Researcher: The target is a protease inhibitor I42 family protein from Corynebacterium.

Target sequence: MLMFRALSVPPPQSLSISEIEEPIVLKPEESVRIGVGWHNLSAGTWYALTEVPSPDIVEVEEVNEDPLDPSIDGAGGNTYLVVTALAPGEGTIRVADCFRQMPDVTGICHDDDGPRPTYTVDIVVKEG

Starting nanobody, numbered sequentially: EVQLAESGGGLVEPGGSLRLSCAASGRTSSIIIMGWGRQAPGKQRELVATISNDGDTRYVDSVKGRFTISRDNAKNTVYLQMNSLKPEDTAVYYCNAWVPLSARGLLLSWGQGTQVTVSS

The two are predicted to dock like this:
Amino acid sequence: MLMFRALSVPPPQSLSISEIEEPIVLKPEESVRIGVGWHNLSAGTWYALTEVPSPDIVEVEEVNEDPLDPSIDGAGGNTYLVVTALAPGEGTIRVADCFRQMPDVTGICHDDDGPRPTYTVDIVVKEG
Amino acid sequence: EVQLAESGGGLVEPGGSLRLSCAASGRTSSIIIMGWGRQAPGKQRELVATISNDGDTRYVDSVKGRFTISRDNAKNTVYLQMNSLKPEDTAVYYCNAWVPLSARGLLLSWGQGTQVTVSS
């Protein structure tokens, strides 16, 4: 029985936020899935959203891949933001990659090697 | 969800002082860090100061020694004491909070802002 799985899923496009160089253009009700990296809170890796578009323009939801072995508590996984367009407008998603420390007052996370990277992607929602 | 309400802004002469307050309500137990940012006319919003749940404070260089952030955990309120105010401190001051988005992410949320004007 294959009704709900095999034919309904082209492989999801993996758009890594570190590789997005141009604005993402959407129409209302369209969605895009943006990878924000592999994270494991028990190991001290997480991300910080320092900017998101207005909730009137897009909805942003975190979606995580399940670990290979779901019986392991604290296992990490790949983390995605699903951005769903709601209404015409523009906005920016800004993400800081963090390890063991909170962002500073400028929204940047640091580690022993200095500032960690931040990533920006502009979202444009056009009329449908 | 967390609501942030600022107060205490106003008009003050150079060298004067103001104390801003920010009351948090809603899911306040989820707040990890509170702080203040500001947006001057024609400029992007910048972070100014933060205070963690354990009282660790941080400041941008331009306000160190003049501004002090503090927190009253019982009231879920943070304060920004601003001394030795200069005209370049003129801005809308926004309260902010870091809250969990979900399992792995934090979201920086902002209040509505309170105007501070430093002018002779």

Modeller: All structures and binding effects here are computed predictions, not experimental measurements.

Researcher: The first trial changes the binder's leucine 106 to proline, in CDR3. Is that favourable for binding?

Modeller: It is predicted to be unfavourable. Leu106 lies against the target's Trp46 and Met102 and makes backbone hydrogen bonds with target strand residues Tyr47 and Leu49. Proline has no backbone NH to donate, which probably disrupts this pairing, and the variant cannot be placed reliably.

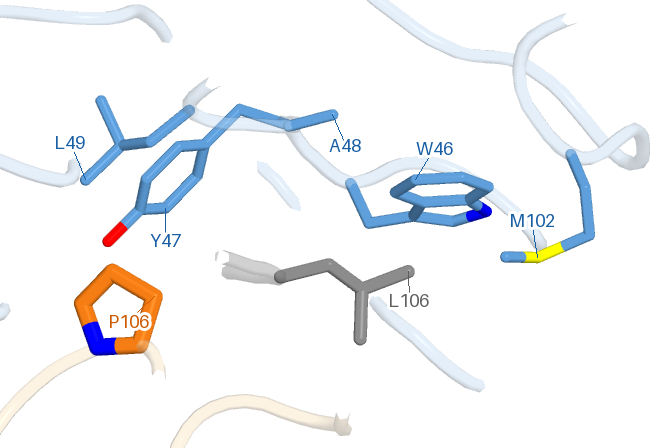
Leucine 106 to proline, overlaid on the earlier pose near target Trp46, Tyr47, Leu49 and Met102, with the old side chain gray, the new one orange and the target blue. In every panel, a dashed line is a polar contact in that particular model; the text goes by what most predictions agree on, which may be fewer bonds.

Researcher: Take arginine 104 to proline, leucine 106 to tyrosine and leucine 107 to methionine together. Which binds more tightly, this variant or the starting design?

Modeller: The starting design, by prediction. Binder Arg104 pairs its backbone with target Tyr47 and hydrogen-bonds to Asn64 and Thr79, while binder Leu107 covers target Leu49 and Val52. The variant has no dependable binding position. Proline may again interrupt the pairing, but the mutations cannot be judged separately.

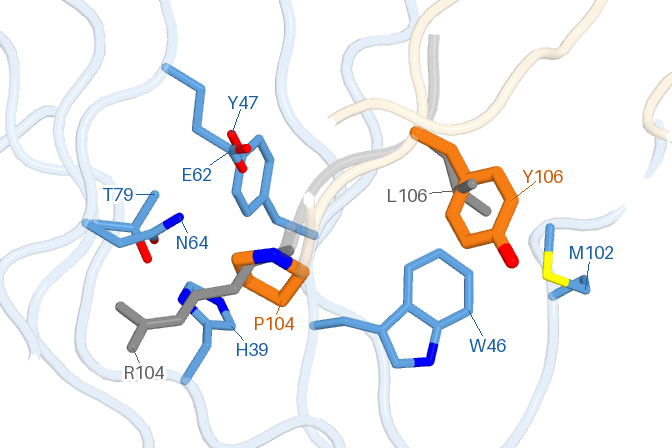
Arginine 104 to proline and leucine 106 to tyrosine, near target Trp46, Tyr47, Asn64 and Met102.

Researcher: Is leucine 101 to tryptophan, also in CDR3, worth synthesizing for tighter binding?

Modeller: Likely yes: predicted binding improves, making this the best design so far. Leucine rests only on target Tyr47, whereas tryptophan also reaches Leu49, Val60, Glu61, Glu62 and Leu81. Its broad ring probably buries a partly hydrophobic strand surface that leucine leaves exposed, outweighing a lost hydrogen bond from the binder's Gly105 backbone to target Glu62.

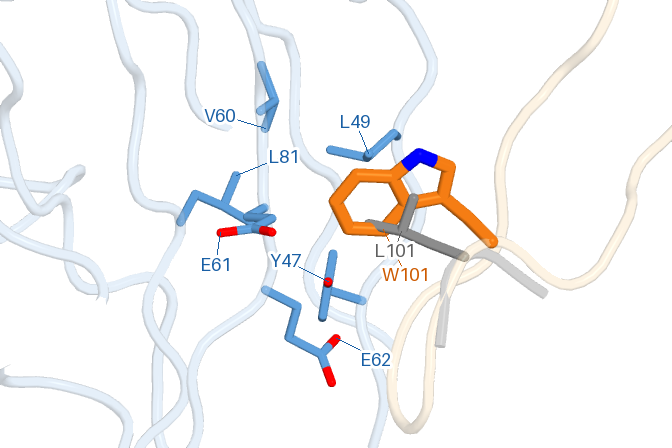
Leucine 101 to tryptophan, beside target Tyr47, Leu49, Val60, Glu62 and Leu81.

Researcher: What is the effect of tryptophan 98 to leucine, serine 102 to threonine and leucine 107 to tyrosine?

Modeller: Strongly unfavourable in the prediction, with no trustworthy complex. Binder Trp98 spans the target's Ala48 to Thr50 strand and its loop residues Met102 and Pro103. Leucine probably cannot bridge both, though altering the polar contacts at position 102 or the hydrophobic ones at 107 could also contribute.

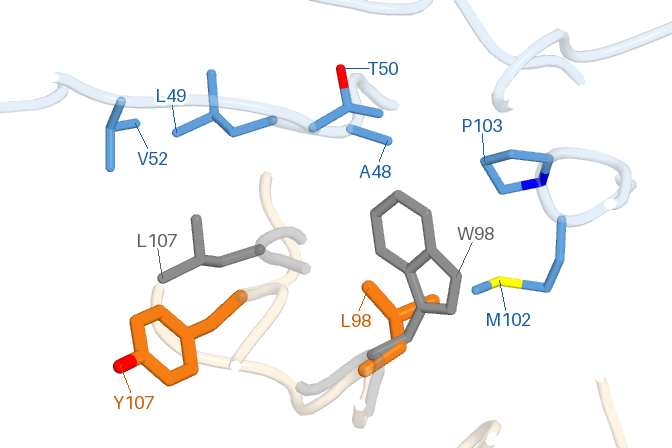
Tryptophan 98 to leucine and leucine 107 to tyrosine, overlaid on the earlier pose near target Leu49, Val52, Met102 and Pro103.

Researcher: How does arginine 104 to histidine compare with the best design so far?

Modeller: They look equivalent in predicted binding, so arginine stays. Histidine gives up a salt bridge to target Asp66 and contacts with Gly77, Asn78 and Thr79. It keeps the backbone bonds, stays against target His39 and Tyr47, and hydrogen-bonds to Glu62 and Asn64. Arginine's charge and reach therefore seem dispensable.

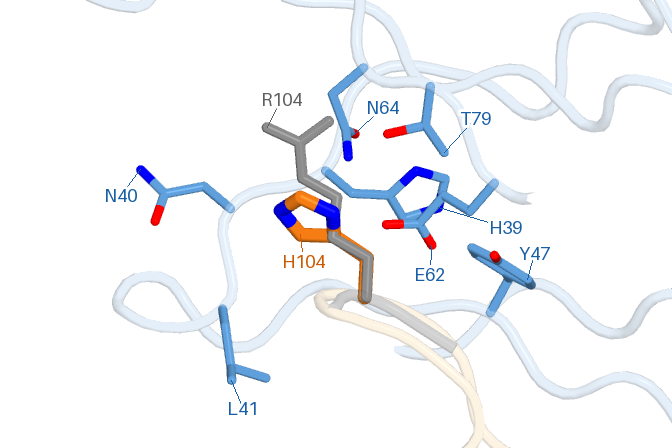
Arginine 104 to histidine, among target His39, Tyr47, Glu62, Asn64 and Thr79.

Researcher: Would serine 102 to alanine be worth making?

Modeller: Probably, since it is expected to bind more tightly, and it is carried forward. Alanine loses serine's hydrogen bonds to target Tyr47 and Glu62 but still sits against Glu62, and binder Leu106 gains contact with target Ala48. The contacts do not fully explain the gain; those bonds may not repay the cost of stripping water from the hydroxyl.

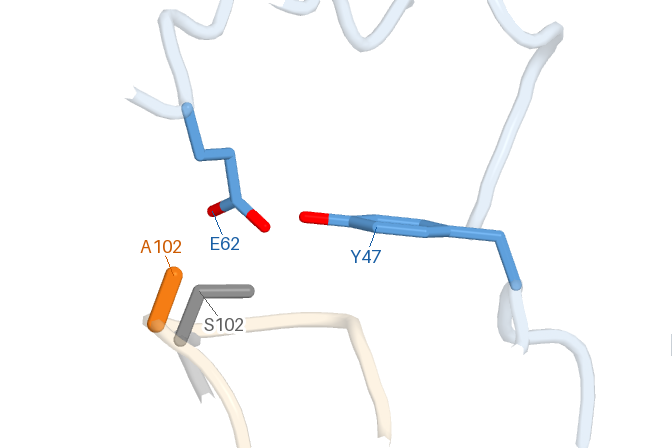
Serine 102 to alanine, next to target Tyr47 and Glu62.

Researcher: Do tyrosine 59 to phenylalanine, tryptophan 101 to valine and arginine 104 to histidine help or hurt together?

Modeller: They are predicted to hurt badly. Binder position 59, in CDR2, only grazes target Val105 either way, and His104 keeps the backbone bonds. Val101, however, merely brushes target Leu49, where tryptophan covers Tyr47, Leu49 and Val60. That lost coverage is the likeliest cause, although this trial does not isolate it.

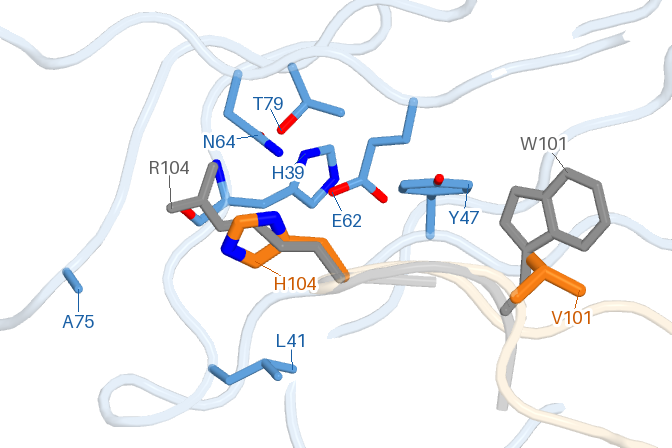
Arginine 104 to histidine and tryptophan 101 to valine, near target His39, Leu41, Tyr47 and Glu62.

Researcher: Does arginine 58 to glutamate, in CDR2, bind more tightly than the best design so far?

Modeller: The two are computed to be about equal, so it is not adopted. Arginine hardly reaches target Val105. Glutamate lies against the target's Asp104 and Val105 and hydrogen-bonds to the Val105 backbone, but repulsion from Asp104 may cancel that benefit.

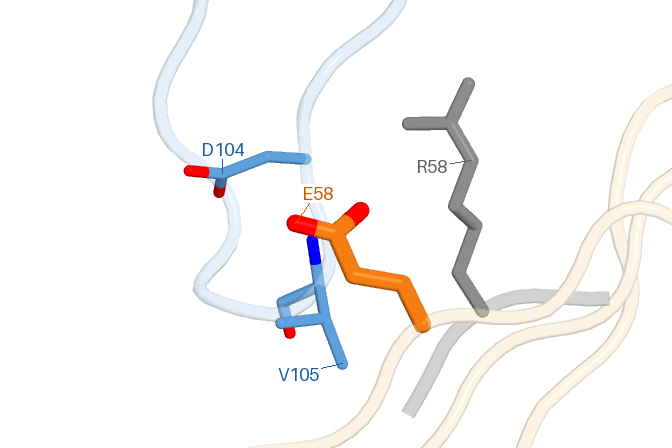
Arginine 58 to glutamate, beside target Asp104 and Val105.

Researcher: Is a variant combining threonine 50 to methionine, arginine 58 to glutamate and alanine 103 to glutamine worth synthesizing?

Modeller: Likely yes: predicted binding is tighter, and all three are kept. In CDR2, Met50 extends threonine's contact with target Val105 to Asp104, and Glu58 behaves as before. Binder Gln103 retains alanine's backbone hydrogen bond to target Glu62. Since Glu58 alone looks neutral, the gain presumably involves one or both of the others, perhaps through fuller coverage of the target loop.

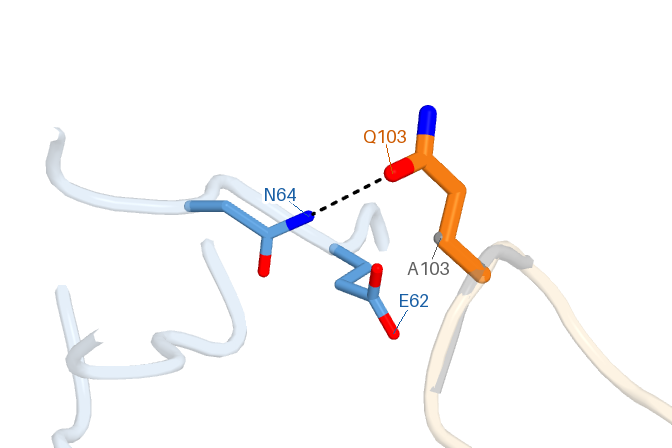
Alanine 103 to glutamine, near target Glu62 and Asn64.

Researcher: Is leucine 108 to asparagine, in CDR3, favourable or unfavourable?

Modeller: Very unfavourable, according to the prediction. Both residues pair their backbone with target Leu49 and touch target Thr50, though binder Glu58 loses its hydrogen bond to target Val105. That hardly explains so large a drop. Leucine's hydrophobic shape may help hold the binder's loop in place.

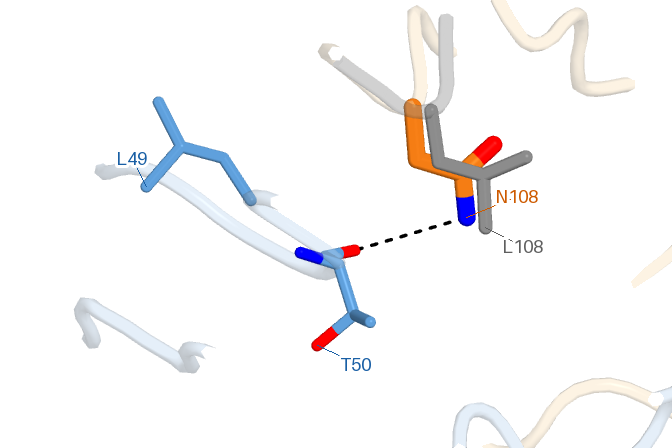
Leucine 108 to asparagine, alongside target Leu49 and Thr50.

Researcher: Between alanine 102 to proline and the best design so far, which binds more tightly?

Modeller: The best design so far, by a wide predicted margin. Both residues sit against target Glu62, so the contacts offer no explanation. Proline's ring may restrict a backbone shape that serine and alanine allow.

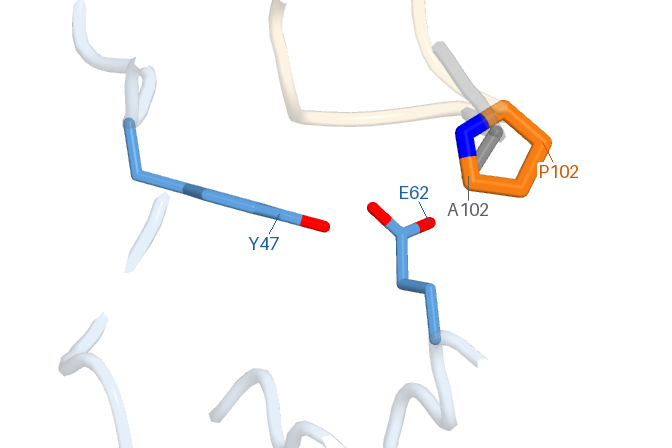
Alanine 102 to proline, next to target Tyr47 and Glu62.

Researcher: Does tryptophan 101 to serine merit synthesis?

Modeller: No, it is expected to bind much more weakly, and its placement becomes uncertain. A small polar side chain cannot replace the ring's coverage of target Tyr47, Leu49, Val60 and Leu81. With the leucine and valine variants, this suggests the site rewards hydrophobic bulk.

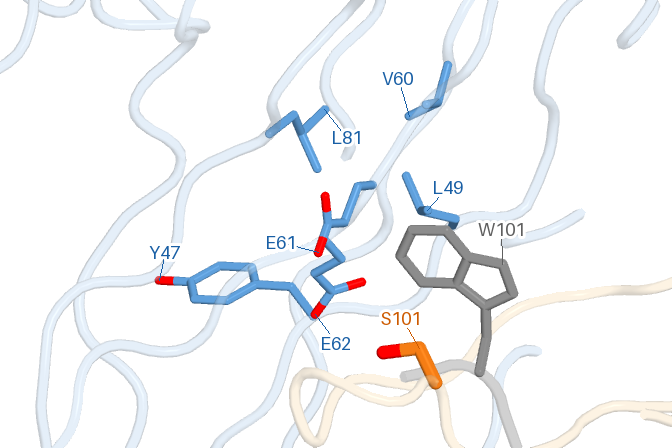
Tryptophan 101 to serine, facing target Tyr47, Leu49, Val60 and Leu81.

Researcher: How does leucine 106 to arginine affect binding?

Modeller: The predicted effect is severely unfavourable, with no convincing bound arrangement. Leucine nestles among target Trp46, Ala48 and Met102. Arginine can still make backbone hydrogen bonds, so the likely problem is forcing a long, charged side chain into a nonpolar site.

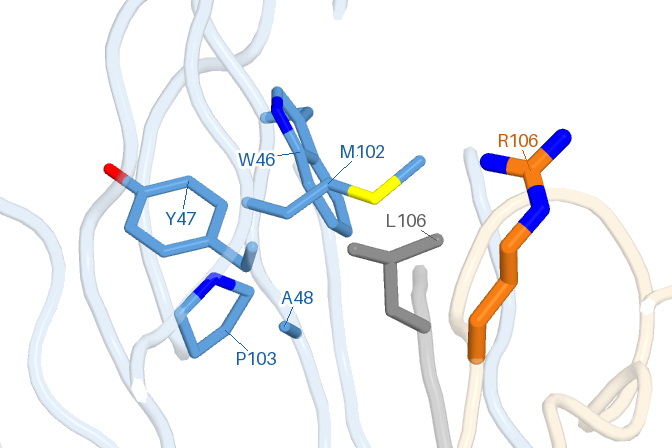
Leucine 106 to arginine, among target Trp46, Ala48 and Met102.

Researcher: How do glutamate 58 to aspartate, glycine 105 to tyrosine and leucine 107 to methionine together compare with the best design so far?

Modeller: Their modelled binding is far weaker. The shorter Asp58 loses the hydrogen bond to target Val105, while Met107 keeps leucine's contacts. Binder Tyr105 presses against target Tyr47, Leu49, Glu62 and Leu81, but binder Trp101 and Arg104 lose side-chain contact with Tyr47, and Trp98 leaves target Met102. Tyrosine may crowd out its neighbours, though the blame cannot be assigned to it alone.

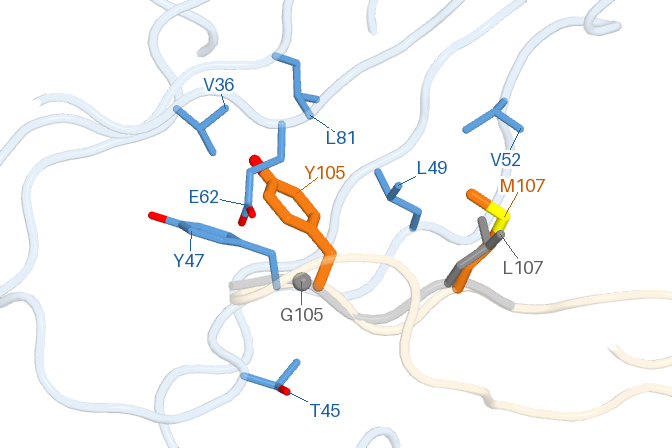
Glycine 105 to tyrosine and leucine 107 to methionine, near target Tyr47, Leu49, Val52 and Leu81.

Researcher: Would leucine 108 to phenylalanine be worth synthesizing?

Modeller: No, predicted binding falls sharply, and no reliable complex emerges. The ring may fit poorly beside target Thr50 and disturb the backbone pairing with Leu49. Given the asparagine result, this position seems sensitive to shape as well as hydrophobicity.

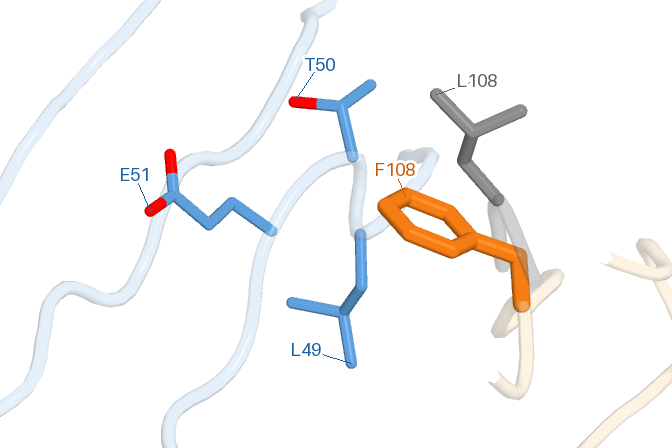
Leucine 108 to phenylalanine, beside target Leu49, Thr50 and Glu51.

Researcher: Is tyrosine 59 to methionine favourable?

Modeller: It looks neutral in the prediction, so tyrosine stays. Tyrosine only skims target Val105 and methionine makes no lasting contact, so there is probably little to lose.

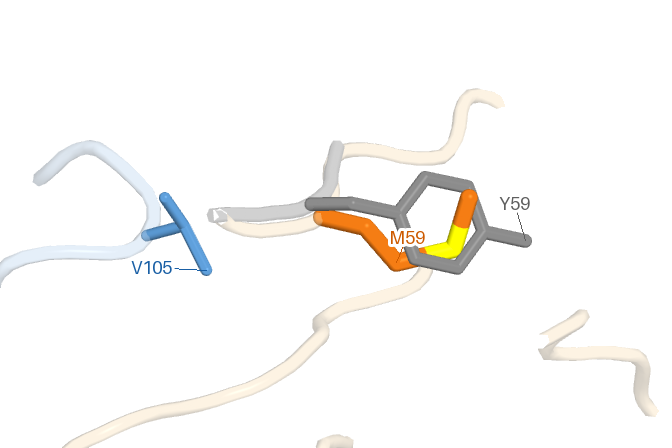
Tyrosine 59 to methionine, near target Val105.

Researcher: Take isoleucine 32 to valine, tyrosine 59 to isoleucine and glycine 105 to leucine. Which binds more tightly, this or the best design so far?

Modeller: The best design so far is predicted to, by a long way; the variant finds no credible binding position. Ile32, in CDR1, touches target Met102, and Tyr59 is peripheral. Binder Gly105 lies just off target Tyr47 and Glu62, so added bulk there is again a suspect, though it is never tested alone.

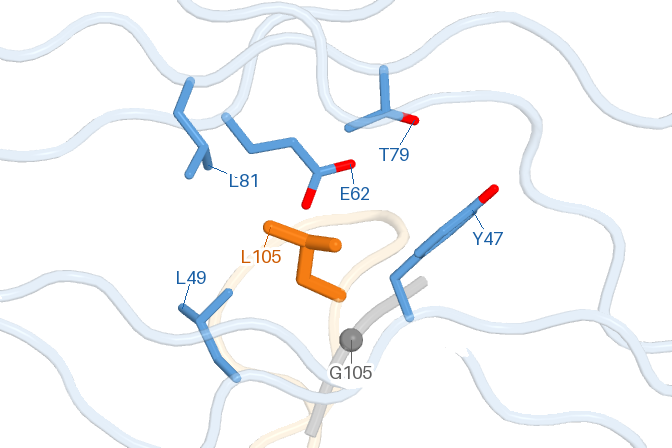
Glycine 105 to leucine, near target Tyr47, Leu49, Glu62 and Leu81.

Researcher: Is isoleucine 32 to tyrosine worth making?

Modeller: Probably not, as predicted binding is essentially unchanged, and isoleucine stays. Both side chains rest on target Met102, and the larger ring finds no new partner. Binder Arg104 loses a contact with target Gly77 at no apparent cost.

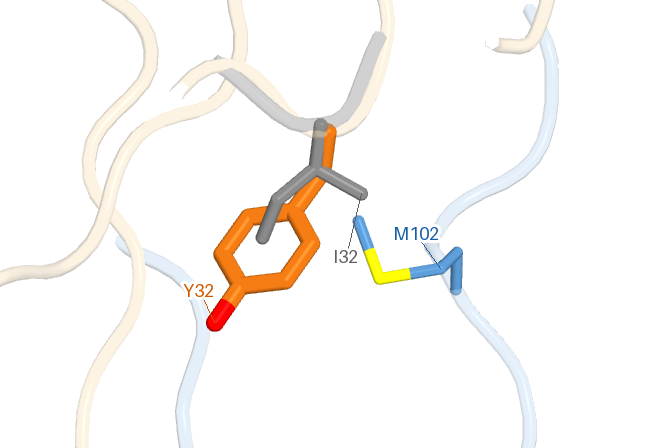
Isoleucine 32 to tyrosine, beside target Met102.

Researcher: Which design is best overall?

Modeller: The one carrying threonine 50 to methionine, arginine 58 to glutamate, leucine 101 to tryptophan, serine 102 to alanine and alanine 103 to glutamine. It is predicted to bind far better than the start, with moderate confidence in the interface.

Final sequence: EVQLAESGGGLVEPGGSLRLSCAASGRTSSIIIMGWGRQAPGKQRELVAMISNDGDTEYVDSVKGRFTISRDNAKNTVYLQMNSLKPEDTAVYYCNAWVPWAQRGLLLSWGQGTQVTVSS

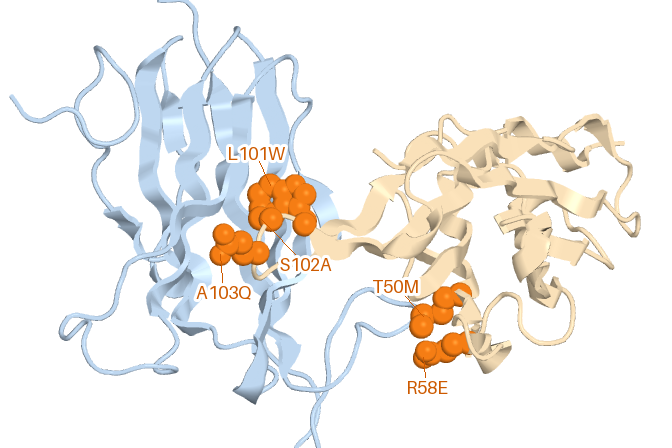
The whole final complex, with the target pale blue, the binder pale orange and side chains differing from the start as orange spheres.

Researcher: What does this target want from a binder?

Modeller: The predictions favour a CDR3 that pairs with the target's Tyr47 to Leu49 strand through the backbones of binder residues 104, 106 and 108. Around that pairing, they favour a large aromatic at binder position 101, alanine at 102 and leucine at 106 and 108. Position 104 accepts arginine or histidine. Trp98, Gly105 and Leu107 seem worth retaining, though they are changed only in combinations. Binder Met50 and Glu58 cover the target loop at Asp104 and Val105, without clear individual benefit, while binder positions 32 and 59 tolerate some change.

The predictions argue against proline at binder positions 102 or 106, a small residue at 101, arginine at 106, asparagine or phenylalanine at 108, and probably bulk at 105. On this surface, they favour a close hydrophobic fit and intact backbone pairing over extra side-chain hydrogen bonds.